Reshaping a minibinder against a Thioalkalivibrio antitoxin

The surface this binder covers consists mainly of a target helix, the extended loop leading into it and a few residues farther along the chain, with nonpolar and charged side chains intermingled. The target is the antitoxin of a type II RES/Xre toxin-antitoxin system from an unclassified Thioalkalivibrio, possibly just one domain of it. The binder has 80 residues. Every structure and effect here comes from computer prediction, not measurement.

Target sequence: MTTTTENATPNRPDQARTFRFDTQQARKRVTVYGLVAKMIGIETKARPIQGKDGPYAHIIETVRLGLPARSLEQIGQSYGIPRVTLVHLAGVSETTYKRRLSKNERLDPEASDRAYRVARIAALAETIFEDHGKAKRWMNTYNRVLEEVPINLLDTEAGTELVETVLHRIDHGVFS

Starting binder: MKSPAERAAEDRELARQLRAFMRRYVGYLPSPEFAAAFFRSEVREQISDPAQRRMLAGVIDEFLDEYEEEERRASGEGRR

Each trial alters the running best, initially the starting binder, and is compared with it.

1. Problem: Binder Glu42, in helix 2, forms a salt bridge with target Arg29. Does p.Glu42Asp reduce binding? Solution: Yes, predicted binding falls, and the change is dropped. The variant has no reliable modelled placement. Aspartate keeps the charge but is one carbon shorter, so it may struggle to reach the arginine.

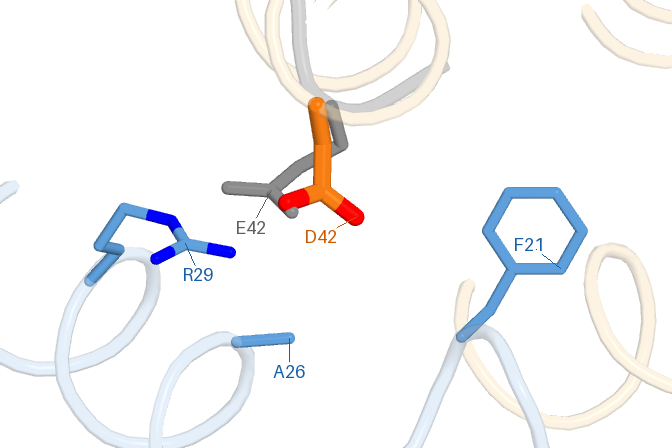
The p.Glu42Asp variant is overlaid on the earlier pose near target Phe21, Ala26 and Arg29, with the old side chain gray, the new one orange and target residues blue. These views use one predicted model apiece and draw its polar contacts as dashes; the text follows the consensus of the predictions, so the two can differ.

2. Problem: Binder Phe34, in helix 2, rests against target Ile42, Ala46 and His58. How does binding shift, if at all, with p.Phe34Val? Solution: Predicted binding shifts sharply upward, and this becomes the running best. Valine touches target Tyr33 and His58. A compact nonpolar group probably fits here more comfortably than a bulky ring.

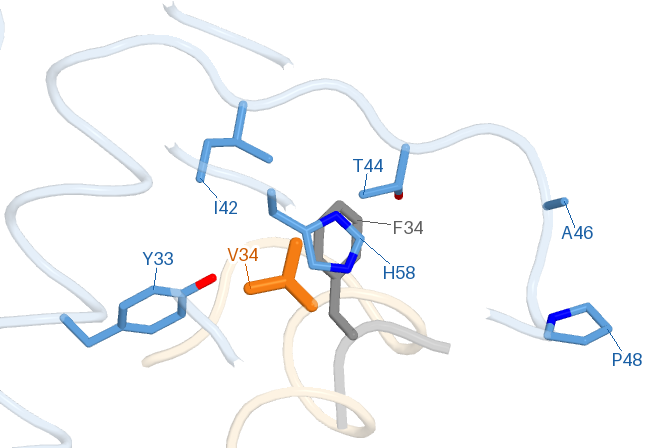
The p.Phe34Val change is shown with target Tyr33, Ile42, Ala46 and His58.

3. Problem: Binder Glu13, in helix 1, has no lasting contact with the target. Evaluate the effect of p.Glu13Val on affinity. Solution: There is no discernible effect on predicted affinity, so Glu13 stays. Valine makes no persistent contact either, which likely explains why losing the charge matters so little.

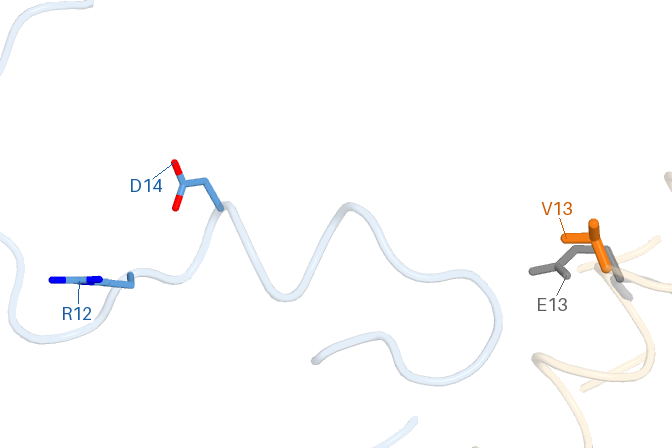
The p.Glu13Val change is shown with target Arg12 and Asp14.

4. Problem: Binder Tyr28, in helix 1, only grazes target Thr31 and Gly34. Does p.Tyr28Met reduce binding? Solution: No, it increases predicted binding, and the running best adopts it. Methionine settles against Thr31, and binder Arg24 no longer lies close to the like-charged target Arg27. A flexible side chain may fit the helix surface better, and reduced repulsion may also help.

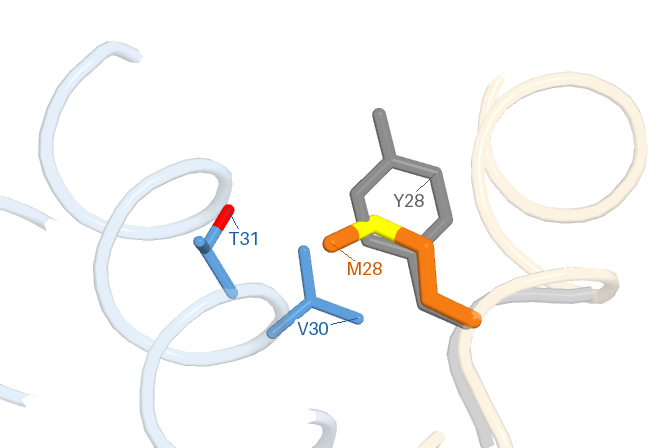
The p.Tyr28Met change is shown with target Val30 and Thr31.

5. Problem: Binder Phe21, in helix 1, lies against the target's own Phe21, plus Asp22 and Ala26. Which way, if any, does p.Phe21Val move binding? Solution: Predicted binding moves steeply downward, so phenylalanine stays. No dependable pose emerges. Valine is presumably too small to fill the space the ring occupies.

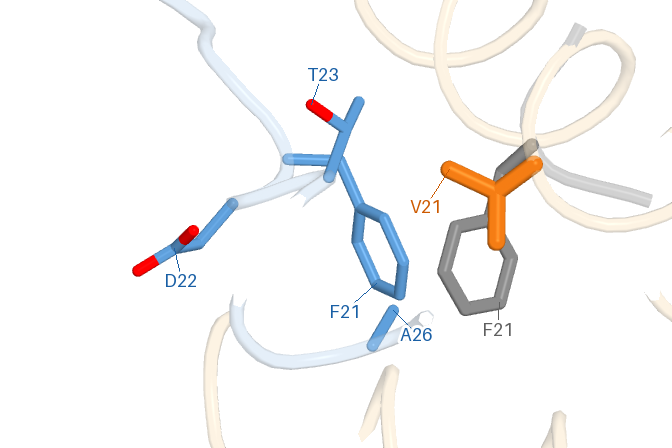
The p.Phe21Val change is shown with target Phe21, Asp22, Thr23 and Ala26.

6. Problem: Evaluate p.Phe21Met, which replaces the same binder ring lying against target Phe21, Asp22 and Ala26. Solution: Computed affinity decreases greatly, and the change is discarded. Methionine touches only target Phe21, and the binder shifts. Binder Gln17 gains contact with target Phe21, but binder Arg24 and Tyr25 both lose their hold on target Asp22. A flat aromatic ring seems to keep these neighbors in position.

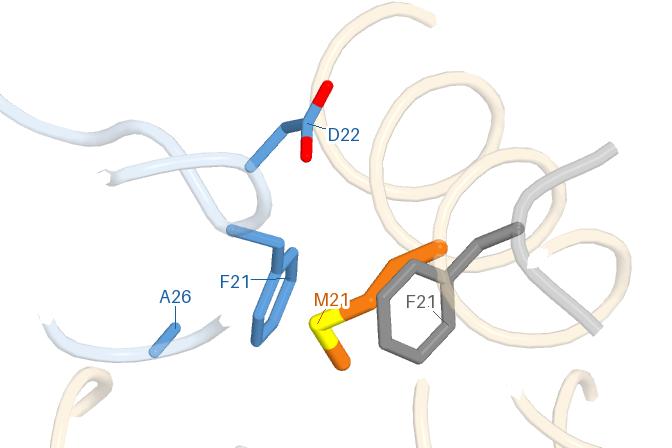
The p.Phe21Met change is shown with target Phe21, Asp22 and Ala26.

7. Problem: Binder Phe38, in helix 2, nestles among target Arg29, Val30, Tyr33 and Pro55. Does p.Phe38Glu reduce binding? Solution: Yes, modelled binding weakens, and Phe38 remains. Glutamate retains only Val30 and Tyr33 and forms no salt bridge with Arg29. Its charge probably suits this largely nonpolar patch poorly.

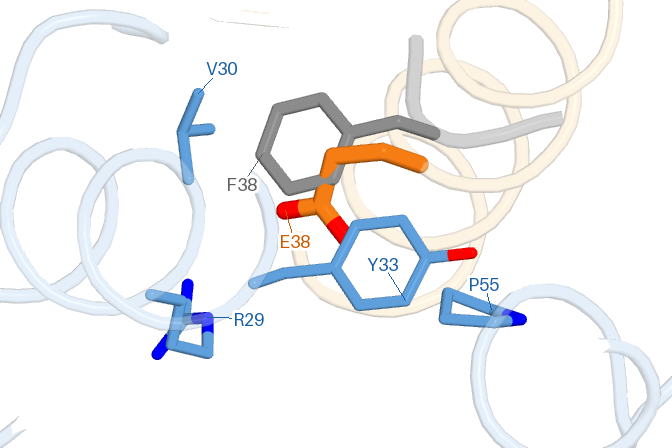
The p.Phe38Glu change is shown with target Arg29, Val30, Tyr33 and Pro55.

8. Problem: Binder Glu6, early in helix 1, makes no consistent target contact. Can you tell how binding shifts, if at all, with p.Glu6Asp? Solution: Predicted binding barely moves, and the running best stands. Aspartate also has no regular partner, so shortening this side chain apparently costs little.

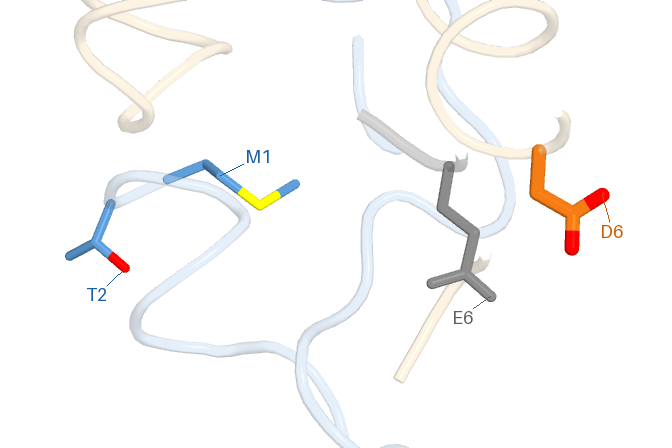
The p.Glu6Asp change is shown with target Met1 and Thr2.

9. Problem: Binder Val34 touches target Tyr33 and His58. Evaluate the effect of p.Val34His on affinity. Solution: Predicted affinity decreases, so valine stays. Histidine keeps His58 but trades Tyr33 for target Ile42. Elsewhere, binder Leu14 and Ile47 move from target Phe19 to Arg20, whose backbone gains a hydrogen bond from binder Gln46. The larger, more polar ring may nudge the binder into a poorer fit.

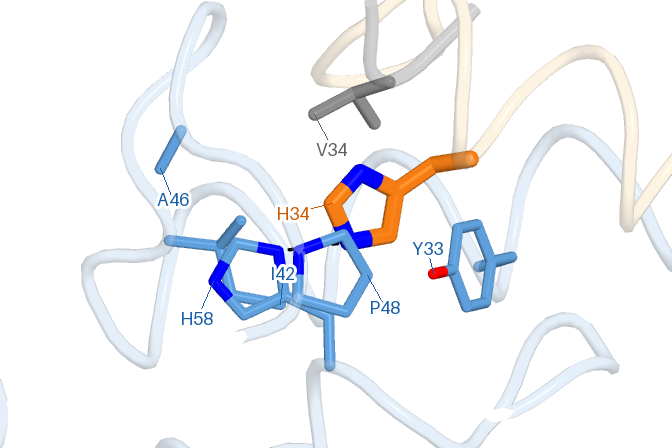
The p.Val34His change is shown with target Tyr33, Ile42, Ala46 and His58.

10. Problem: Does p.Val34Gln, replacing the binder valine beside target Tyr33 and His58, reduce binding? Solution: Yes, predicted binding drops heavily, and the change is set aside. The binder cannot be placed with confidence. Glutamine probably brings an amide into a site that offers it no good hydrogen bonds.

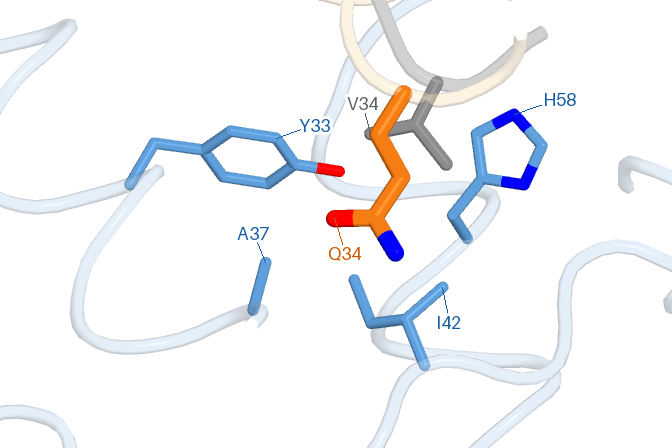
The p.Val34Gln variant is overlaid on the earlier pose near target Tyr33, Ala37, Ile42 and His58.

11. Problem: Binder Leu56, in helix 3, just brushes target Phe21. How does binding respond, if at all, to p.Leu56Ile? Solution: Predicted binding shifts far downward, so leucine is retained. The variant's pose is uncertain, and so light a contact does not explain the loss. Isoleucine's branch near the backbone might disturb packing within the binder.

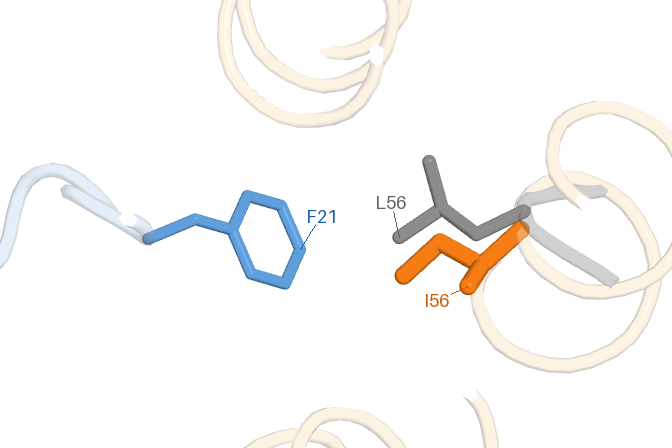
The p.Leu56Ile variant is overlaid on the earlier pose near target Phe21.

12. Problem: Binder Gln46, in helix 2, leans on target Phe21. Evaluate p.Gln46Glu. Solution: Modelled affinity decreases, and Gln46 stays. Glutamate still touches target Phe21, and binder Gln17 now does too, so the contacts do not account for the decline. Possibly the site prefers a neutral amide, which can donate a hydrogen bond.

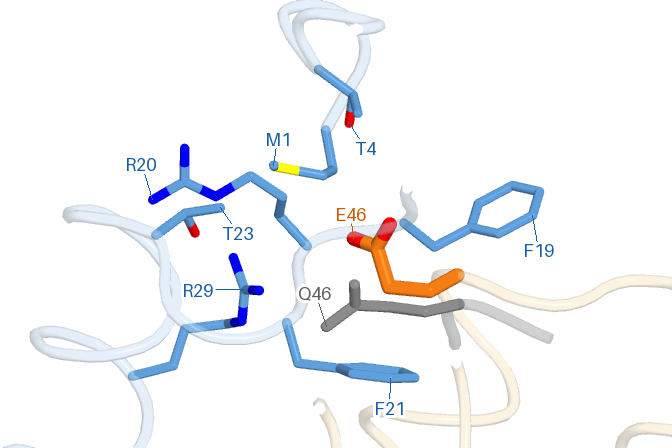
The p.Gln46Glu change is shown with target Phe19, Arg20, Phe21 and Arg29.

13. Problem: Binder Phe38 contacts target Arg29, Val30, Tyr33 and Pro55. Does p.Phe38Trp reduce binding? Solution: Yes, expected binding falls, and the running best is unchanged. Tryptophan keeps the same partners, while binder Ile47 loses target Phe19. The extra bulk may displace the binder a little without adding anything useful.

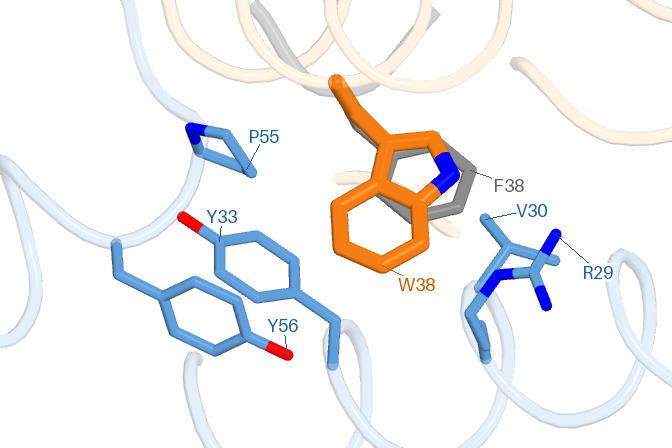
The p.Phe38Trp change is shown with target Arg29, Val30, Tyr33 and Pro55.

14. Problem: With binder Gln46 resting on target Phe21, how does binding shift, if at all, under p.Gln46Phe? Solution: Predicted binding shifts downward, and the change is not kept. The new ring reaches target Phe19 and Phe21. Binder Gln17 gains contact with target Phe21, while binder Val43 loses it. The ring may crowd its neighbor and, like glutamate, lacks glutamine's hydrogen bond donor.

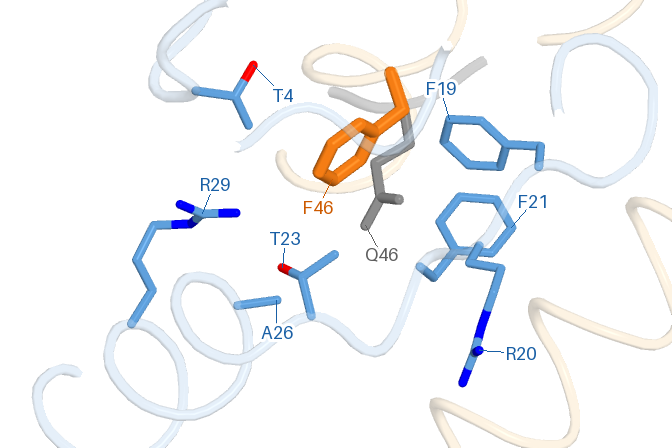
The p.Gln46Phe change is shown with target Phe19, Arg20, Phe21 and Arg29.

15. Problem: Binder Tyr25, in helix 1, hydrogen-bonds to target Asp22 and lies against Asp22, Arg27 and Val30. Evaluate the effect of p.Tyr25Leu on affinity. Solution: Predicted affinity decreases sharply, so tyrosine stays. Leucine keeps Arg27 and Val30 but loses Asp22, and binder Arg24 again approaches target Arg27. Both the missing hydroxyl and the renewed repulsion probably contribute.

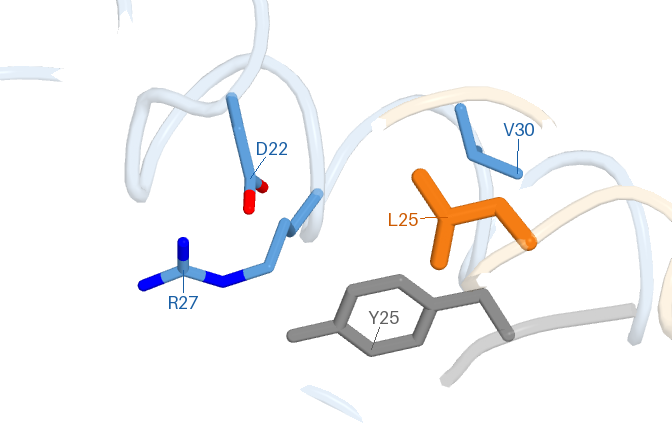
The p.Tyr25Leu change is shown with target Asp22, Arg27 and Val30.

16. Problem: Binder Val34 sits against target Tyr33 and His58. Does p.Val34Glu reduce binding? Solution: Yes, computed binding falls steeply, and valine remains. No trustworthy placement is found. Burying a charge is likely costly, and the results with phenylalanine, histidine and glutamine also suggest a site suited to something small and nonpolar.

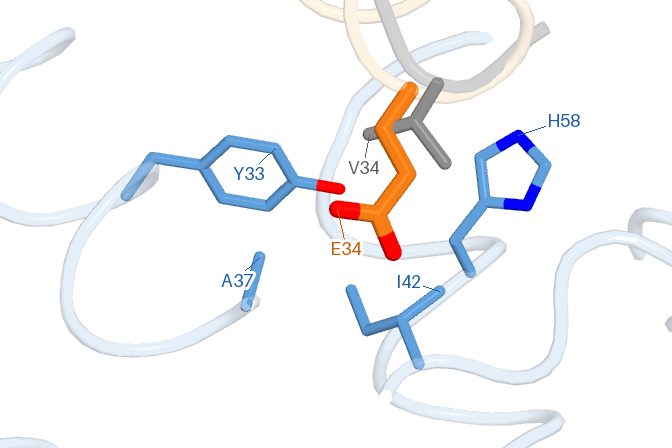
The p.Val34Glu variant is overlaid on the earlier pose near target Tyr33, Ala37, Ile42 and His58.

17. Problem: Binder Phe21 touches target Phe21, Asp22 and Ala26. How does binding shift, if at all, with p.Phe21Tyr? Solution: Predicted binding shifts upward, making this the running best. Tyrosine keeps those partners, adds target Val30 and hydrogen-bonds to the backbone of Ala26. It seems to preserve the aromatic fit that valine and methionine lack while adding a polar anchor.

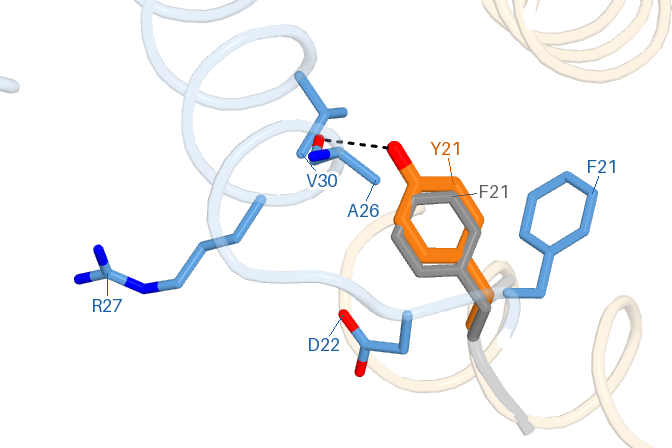
The p.Phe21Tyr change is shown with target Phe21, Asp22, Ala26 and Val30.

The best design overall carries p.Phe21Tyr + p.Tyr28Met + p.Phe34Val. It is predicted to bind far better than the starting binder, with a confidently modelled interface.

Final binder: MKSPAERAAEDRELARQLRAYMRRYVGMLPSPEVAAAFFRSEVREQISDPAQRRMLAGVIDEFLDEYEEEERRASGEGRR

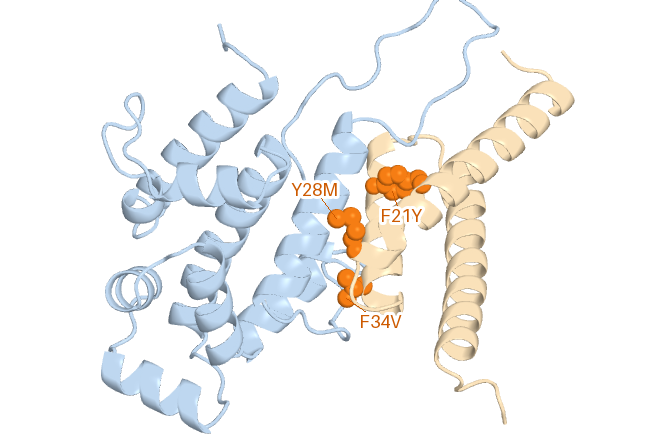
The whole final complex shows the target in pale blue and the binder in pale orange, with orange spheres for side chains that differ from the start.

For this target, the predictions favor aromatic side chains at binder positions 21 and 25, with tyrosine the best tried at both: one hydrogen-bonds to the backbone of target Ala26, the other to target Asp22, which also pairs with binder Arg24. They favor flexible methionine at 28 against target Thr31, compact valine at 34 against target Tyr33 and His58, and phenylalanine at 38 against target Arg29, Val30 and Tyr33. Glutamate at 42 is preferred for reaching target Arg29, as are neutral glutamine at 46 beside target Phe21 and leucine at 56.

The predictions argue against giving up the rings at binder positions 21 and 25, placing bulky or polar groups at 34, putting negative charge or added bulk at 38 or 46, shortening the acid at 42 and using isoleucine at 56. Binder positions 6 and 13 appear indifferent to the changes tried.